Scientist: An arginine stands among the acidic side chains of a helix on our target, a colicin from Pseudomonadota, possibly just one domain of it.

The target: MIFVTGLPDWLVACFRIALLGEIYQNIRAIAVGYSEGSELLIRYYLDREPTDFDRESAEIVITNLEAAITEVRLSKVDVECIYTSDLQRDLPPLSGFIYARREIS

The starting nanobody: QVQLQESGGGLVQAGGSLRLSCAASGITSDRYRIAWYRQTPGKQRERIAIIDLRGSIEYVDSVKGRFTISRDDAKNTMYLQMNSLIPEDTAVYYCNLFVLYDSGSSYFWGRGTQVTVSS

Here is the predicted structure of the unmutated complex.
């Protein structure tokens, strides 16, 4: 999968709306990969092992996102939920982050 | 790969009924929820009916009492029964699948089927 570099402004605006009320304390960061084929990967970096709560929470975000998008029709949306203790600056950003919590360095 | 195929759309007179079907292939998990969306030209897709992961069913007000969503797990097929159709129901109808698996989840769309309600 080849992601574009950077996220289009319209997609960033849609994610801003989609994420209202959907950020919870275990989310370290959310990276988004966007491809020219209108495919989307949403990657949650978590501070603990994923559970069904995390996977189901992502459904709400995708539903909100689909309601906000008018520019393209997404052909595929995948979600990854990843536990990691890596430094936040080392987390792969894909096309770009849309959320990063404040972490003490 | 999961593939979704809608069928059962077409032209129908106001007051009539249609039953849409969505056959799913390639599903490797029984942990999924289903929804129907519709879209008119120039507008955003609207989710009109859902059976969530816990089996709870919800409808938007504009279709409540007229449309019924259901699923047949043995056939991996979901349905939308549409009764008392009105011209405002004219749209492309999409089935939508959200599947849970160990490392994450995936969201799939069908190709859509046209429903046209004439006055």
């Amino acid at each position: 999968m080849i992601f574009v570099t950077g996220l289009p402004d319209w997609l960033v605006a849609c994610f801003r709306i989609a994420l209202l009320g959907e950020i919870y304390q275990n989310i370290r960061a959310i990276a988004v990969g966007y491809s020219e084929g209108s495919e989307l990967l949403i990657r949650y970096y978590l501070d603990r092992e994923p559970t069904d709560f995390d996977r189901e929470s992502a459904e709400i975000v995708i539903t909100n996102l689909e309601a906000a998008i008018t520019e393209v029709r997404l052909s595929k949306v995948d979600v990854e939920c990843i536990y990691t203790s890596d430094l936040q600056r080392d987390l792969p950003p894909l096309s770009g982050f849309i959320y990063a919590r404040r972490e003490i360095s | 790969q999961v593939q979704l195929q809608e069928s059962g759309g077409g032209l129908v007179q106001a007051g009539g009924s249609l039953r849409l079907s969505c056959a799913a292939s390639g599903i490797t998990s029984d942990r999924y929820r289903i929804a129907w969306y519709r879209q008119t030209p120039g507008k955003q897709r609207e989710r009109i009916a859902i059976i969530d992961l816990r089996g709870s069913i919800e409808y938007v007000d504009s279709v409540k009492g007229r449309f019924t969503i259901s699923r047949d797990d043995a056939k991996n097929t979901m349905y939308l029964q549409m009764n008392s159709l009105i011209p405002e129901d004219t749209a492309v109808y999409y089935c939508n699948l959200f599947v849970l698996y160990d490392s994450g989840s995936s969201y799939f769309w069908g190709r859509g089927t046209q429903v046209t309600v004439s006055s």

How does the binder approach that arginine?

Colleague: Every structure and binding outcome here is a prediction, not a measurement. With each chain numbered sequentially, the binder's CDR3 reaches that residue, Arg55, and pairs with the target strand from Val77 to Cys81. CDR1 and CDR2 face the helix's acids, while the framework meets its far end and the following loop.

Scientist: The first trial combines R33N and L53Y. In CDR1, Arg33 forms a salt bridge with target Glu59; in CDR2, Leu53 rests against target Glu56. Is the predicted effect on affinity positive, negative or null?

Colleague: Negative, and no reliable pose emerges. Lost charge pairing or added bulk could be responsible. The starting design remains the current lead.

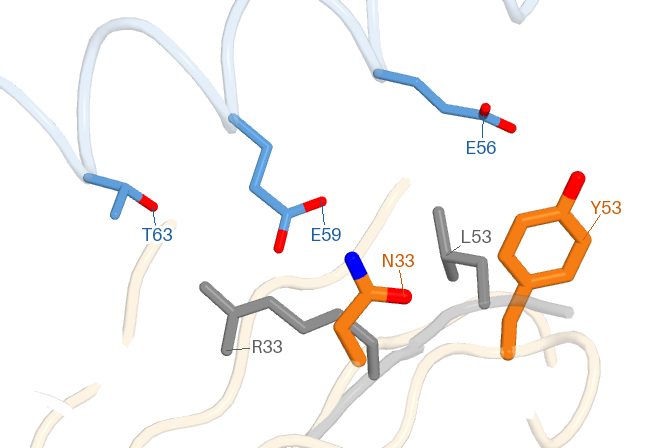
R33N and L53Y laid onto the earlier pose near target Glu56 and Glu59, with old side chains gray, new ones orange and target residues blue. Each close-up shows one of several predicted models, with close polar atoms joined by dashes; only those that persist from model to model count as bonds in the text.

Scientist: In CDR3, Tyr101 hydrogen-bonds through its backbone to target Arg55. Should I expect Y101V to leave binding intact or change it?

Colleague: Change it for the worse, with no dependable placement predicted. Valine has the same backbone atoms, so its branched side chain may alter the loop's shape.

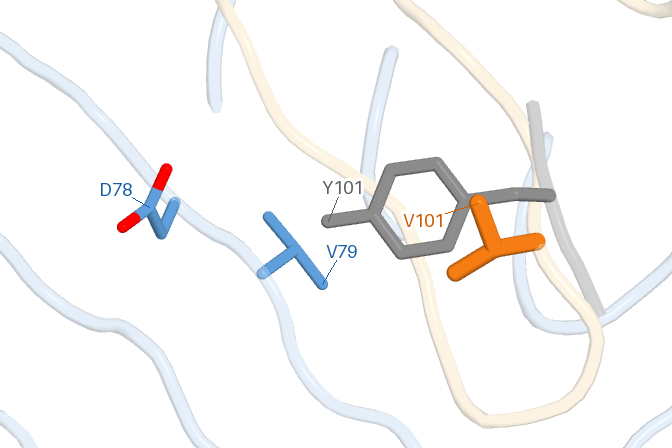
Y101V near target Asp78 and Val79.

Scientist: Also in CDR3, Ser105 pairs backbones with target Val79, while Phe108 has no consistent contact. What do S105A and F108L do to binding?

Colleague: They greatly strengthen predicted binding, giving a new current lead. Ala105 keeps the pairing, and Leu108 lies against target Lys76. The loop may fit the strand more snugly, though neither edit can be credited separately.

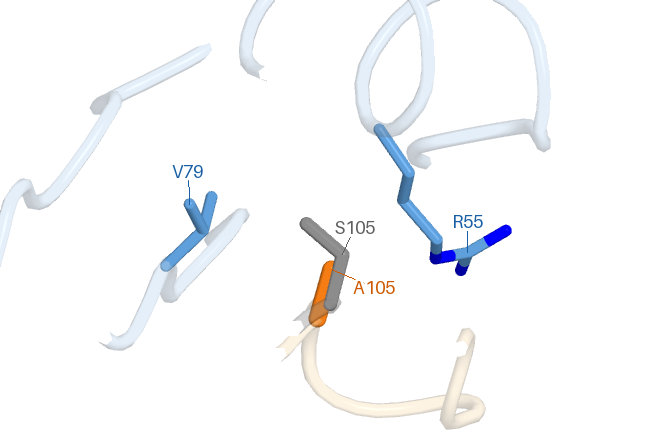
S105A near target Arg55 and Val79.

Scientist: Would A105R, replacing that alanine paired with target Val79, make a stronger or weaker candidate?

Colleague: Much weaker, by prediction, and its pose is uncertain. Arginine probably cannot fit where the target's helix and strand meet.

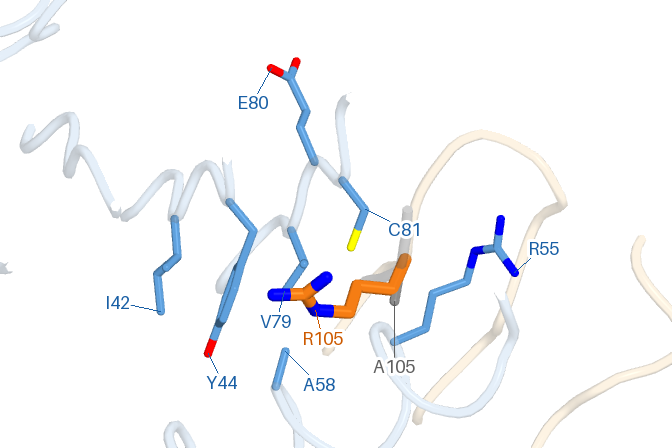
A105R laid onto the earlier pose near target Arg55, Val79 and Cys81.

Scientist: Next come R54K and G104A. CDR2's Arg54 bridges to target Glu56, and CDR3's Gly104 grazes target Arg55 and the strand. Is the modelled effect positive, negative or null?

Colleague: Negative. Lys54 holds no lasting contact, and Ala104 skims only target Arg55 and Val79. The missing bridge or a stiffer turn might explain it.

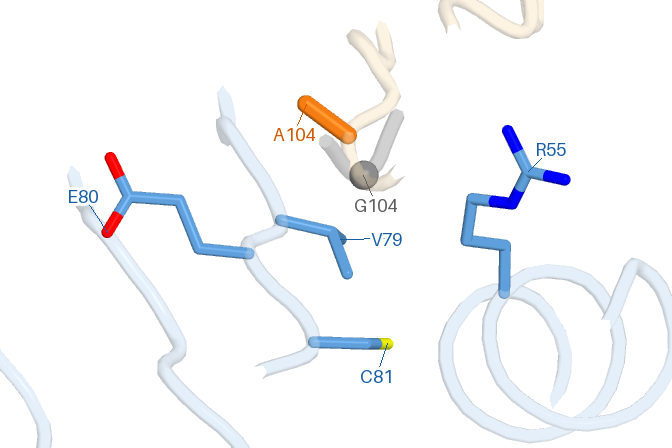
G104A near target Arg55, Val79, Glu80 and Cys81.

Scientist: CDR3's Tyr107 lies against target Glu59, Ile62 and Glu66 and pairs backbones with Val77. Should I expect Y107M to change binding?

Colleague: Yes, for the better in the prediction, and it becomes the current lead. Met107 keeps those contacts except Glu66. The binder's framework Arg45 now forms a salt bridge with that glutamate and hydrogen-bonds to target Leu74's backbone, although binder Trp109 loses its hydrogen bond to Glu66. A slimmer, flexible side chain may let the framework settle in.

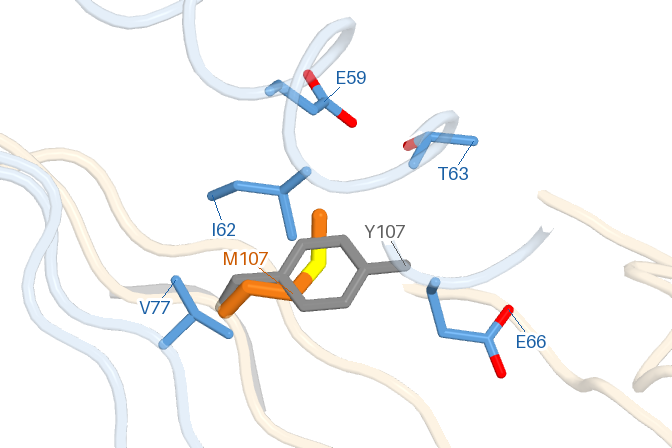
Y107M near target Glu59, Ile62, Glu66 and Val77.

Scientist: What do R33N and L108Y do, given that Arg33 bridges to target Glu59 and Leu108 touches target Lys76?

Colleague: They weaken predicted binding. Asn33 hydrogen-bonds to target Glu56 and Glu59, but Tyr108 finds no regular partner, and binder Arg45 loses its recent gains. Neutral hydrogen bonds apparently don't offset the combined losses.

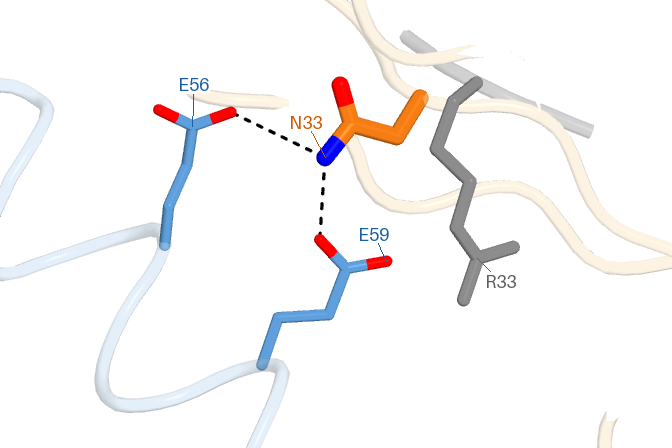
R33N near target Glu56 and Glu59.

Scientist: Leu53 contacts target Glu56, and Met107 covers target Glu59 and Ile62. Would L53I with M107I be stronger or weaker?

Colleague: Far weaker, the model suggests. Ile53 only brushes Glu56, Ile107 loses Glu59, and binder Trp109 comes away from target Leu74 and Ser75. Isoleucine branches near the backbone and may lack the reach needed.

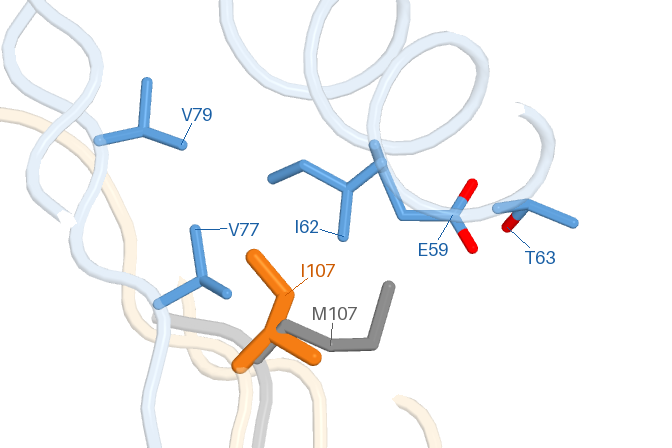
M107I near target Glu59, Ile62 and Val77.

Scientist: Now S56T and L100M. CDR2's Ser56 has no stable target contact, and CDR3's Leu100 leans on target Arg55. Is the computed effect positive, negative or null?

Colleague: Positive, so both edits enter the current lead. Met100 spans target Arg55 and Glu56, and binder Gln44 meets target Thr70. Thr56 stays out of contact. Methionine plausibly suits the carbon stems of those charged residues, but its effect isn't isolated.

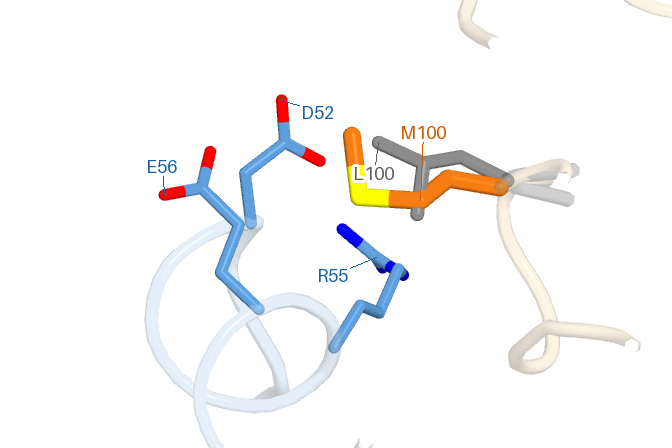
L100M near target Asp52, Arg55 and Glu56.

Scientist: Tyr101's backbone bonds to target Arg55, and Leu108 sits against target Lys76. Should I expect Y101F with L108R to leave binding intact?

Colleague: Expect it to worsen. Phe101 keeps its bond, while Arg108 retains Lys76 and adds a salt bridge to target Asp78 and a hydrogen bond to Val77's backbone. However, binder Gln44 and Arg45 lose contacts around the target's loop, which may outweigh those gains.

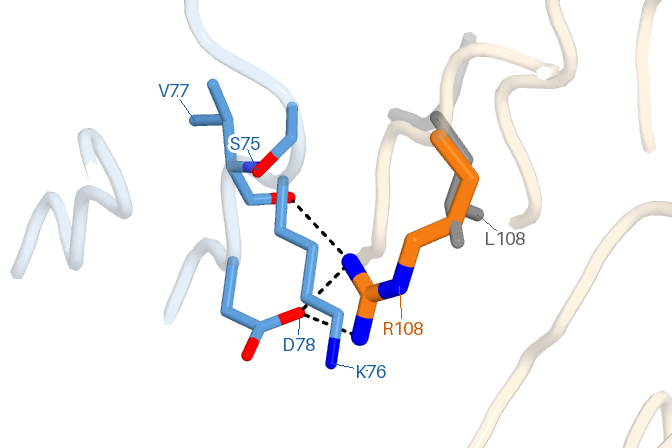
L108R near target Lys76, Val77 and Asp78.

Scientist: What do L53F and S103G do? Leu53 touches target Glu56, and CDR3's Ser103 pairs backbones with target Cys81.

Colleague: Nothing notable; predicted binding holds steady, and the current lead stays. Phe53 reaches target Glu56 and Glu59. Gly103 preserves the pairing, which needs no side chain.

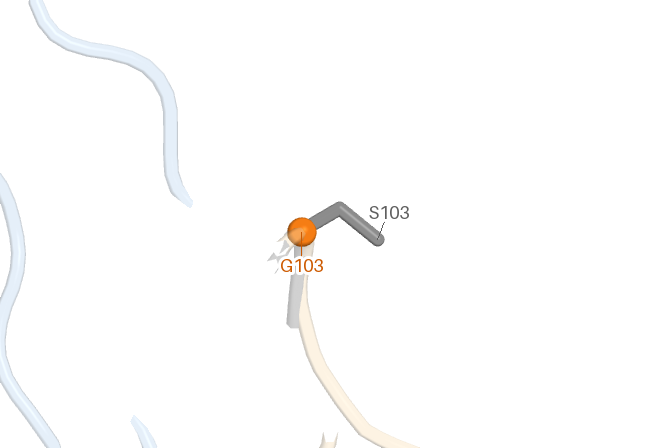
A close-up of S103G, with no target residue near enough to draw.

Scientist: Met100 covers target Arg55 and Glu56; Met107 covers target Glu59 and Ile62. Would M100I with M107S be stronger or weaker?

Colleague: Much weaker, as modelled. Ile100 keeps only Arg55. Ser107 retains its backbone pairing and hydrogen-bonds to target Glu66, but gives up its packing, and binder Arg45 loses its salt bridge. Shorter side chains probably leave the helix poorly covered.

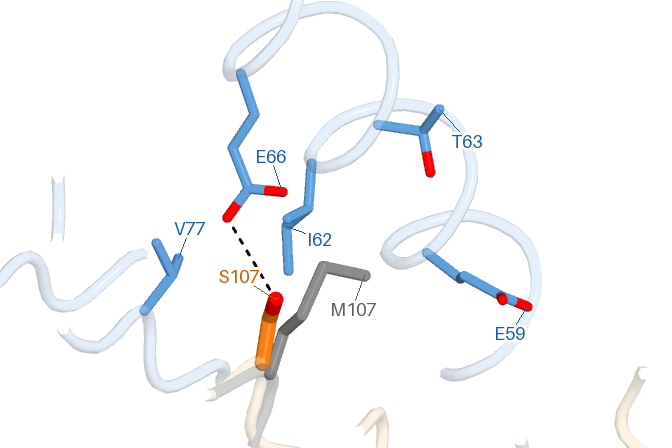
M107S near target Glu59, Ile62 and Glu66.

Scientist: Take those same methionines along the target helix, with M100Y and M107E. Is the predicted effect positive, negative or null?

Colleague: Strongly negative, without a trustworthy pose. Glutamate would approach target Glu59 and Glu66, so repulsion is plausible, though tyrosine's bulk could also matter.

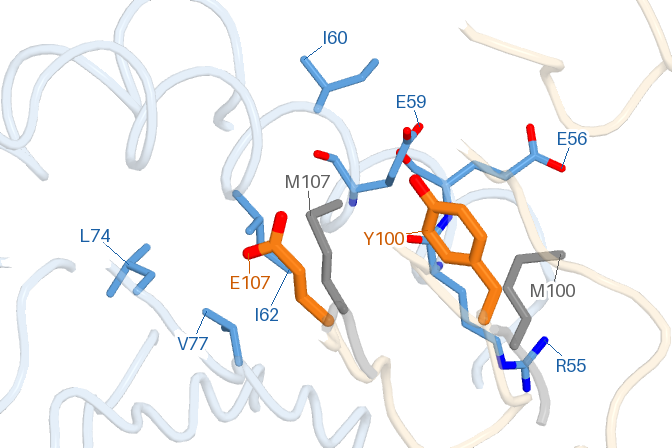
M100Y and M107E laid onto the earlier pose near target Arg55, Glu56, Glu59 and Ile62.

Scientist: Ala105 and Met107 pair backbones with target Val79 and Val77, respectively. Should I expect A105R with M107D to change binding?

Colleague: Yes, greatly for the worse, and the predicted pose changes. Arg105 bridges to target Glu59 and bonds to Val77's backbone, while Asp107 has no persistent contact. The original strand pairing seems unable to accommodate this combination.

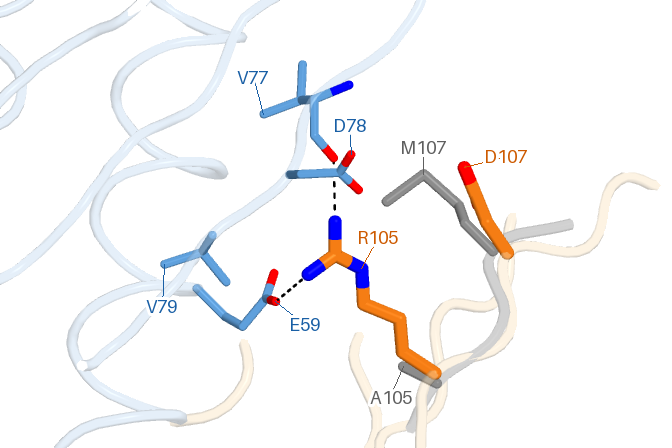
A105R and M107D near target Glu59, Val77 and Val79, with the old binder laid onto the new pose.

Scientist: CDR3's Phe98 rests on target Glu59, and Tyr101's backbone bonds to target Arg55. What do F98S and Y101R do?

Colleague: They sharply weaken predicted binding. Ser98 still touches Glu59 and hydrogen-bonds to it, but Arg101 hardly reaches Arg55. Removing the rings may loosen the loop, and the arginines may repel each other.

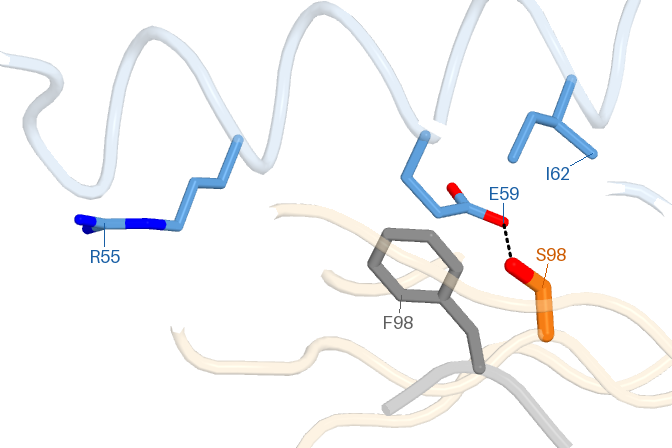
F98S near target Arg55, Glu59 and Ile62.

Scientist: With Ala105 paired to target Val79 and Leu108 against target Lys76, would A105Y plus L108R be stronger or weaker?

Colleague: Far weaker in the model, with no convincing placement. Arg108 was accommodated earlier, so I suspect crowding by Tyr105.

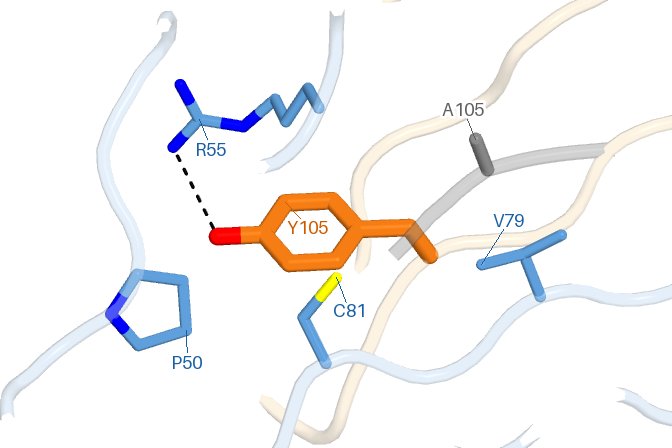
A105Y near target Pro50, Arg55, Val79 and Cys81.

Scientist: Consider L53M and A105G, where leucine touches target Glu56 and alanine pairs with target Val79. Is the computed effect positive, negative or null?

Colleague: Negative. Gly105 keeps the pairing, but Met53 and the binder's Met100 both lose Glu56. Reduced packing or a floppier loop could account for it.

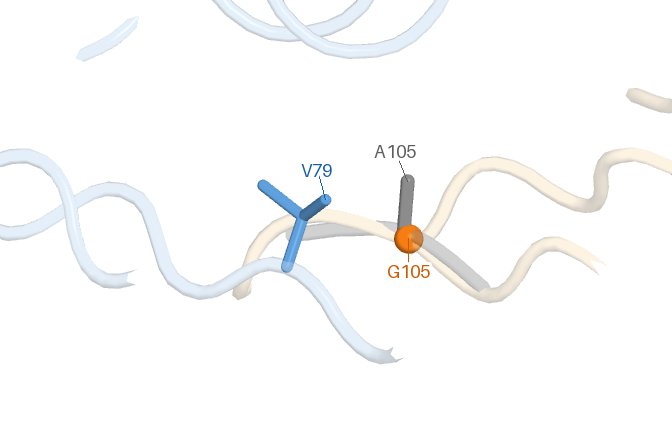
A105G beside target Val79.

Scientist: Should I expect R33K, at the salt bridge to target Glu59, to leave binding intact or change it?

Colleague: Leave it about intact, by prediction. Lys33 keeps the bridge and lies against Glu59, so either positive side chain seems adequate. Binder Leu53 and Arg54 lose target Glu56 without evident cost, which cautions against blaming those contacts alone for earlier declines. The current lead stays.

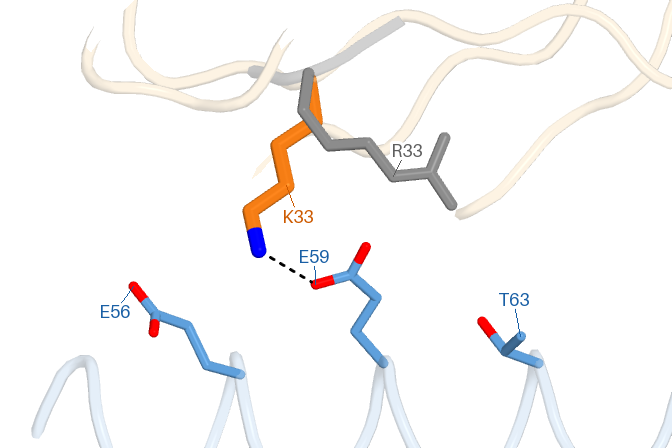
R33K near target Glu56, Glu59 and Thr63.

Scientist: Which design is best overall?

Colleague: The one carrying S56T, L100M, S105A, Y107M and F108L. It is predicted to bind far better than the start, with a confidently modelled interface.

Its sequence: QVQLQESGGGLVQAGGSLRLSCAASGITSDRYRIAWYRQTPGKQRERIAIIDLRGTIEYVDSVKGRFTISRDDAKNTMYLQMNSLIPEDTAVYYCNLFVMYDSGASMLWGRGTQVTVSS

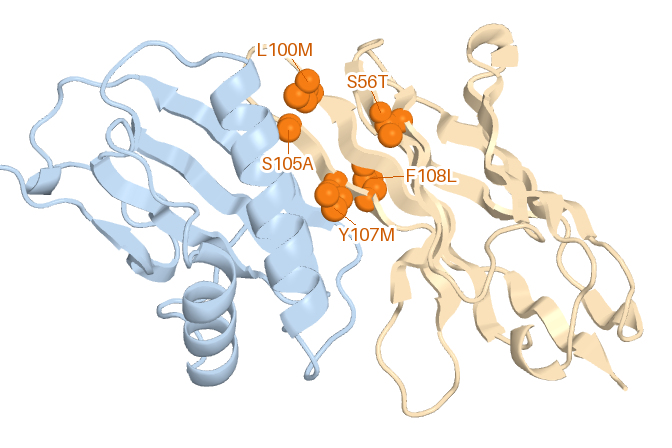
The final complex, with the target pale blue, the binder pale orange and side chains that differ from the start as orange spheres.

Scientist: So what does this target want from a binder?

Colleague: The predictions favor a CDR3 whose backbone pairs with target Cys81, Val79 and Val77 through binder positions 103, 105 and 107. Position 105 should be small, with alanine in the best design. Flexible, nonpolar side chains suit the helix: methionine at 107 over target Glu59 and Ile62, and probably at 100 over Arg55 and Glu56. Keep Phe98, Tyr101 and Leu108, though the evidence for Phe98 and Leu108 comes from combined edits.

Around that core, the favored design sets binder Arg31, Arg33, Arg45 and Arg54 against target Asp52, Glu59, Glu66 and Glu56, respectively, with lysine also acceptable at 33. Framework Gln44, Tyr94 and Trp109 hold the helix's end and the loop. The predictions argue against bulk at 105, valine at 101 and, from paired edits, acidic or short side chains at 107. Avoid gaining a new polar contact at the expense of existing packing and framework contacts.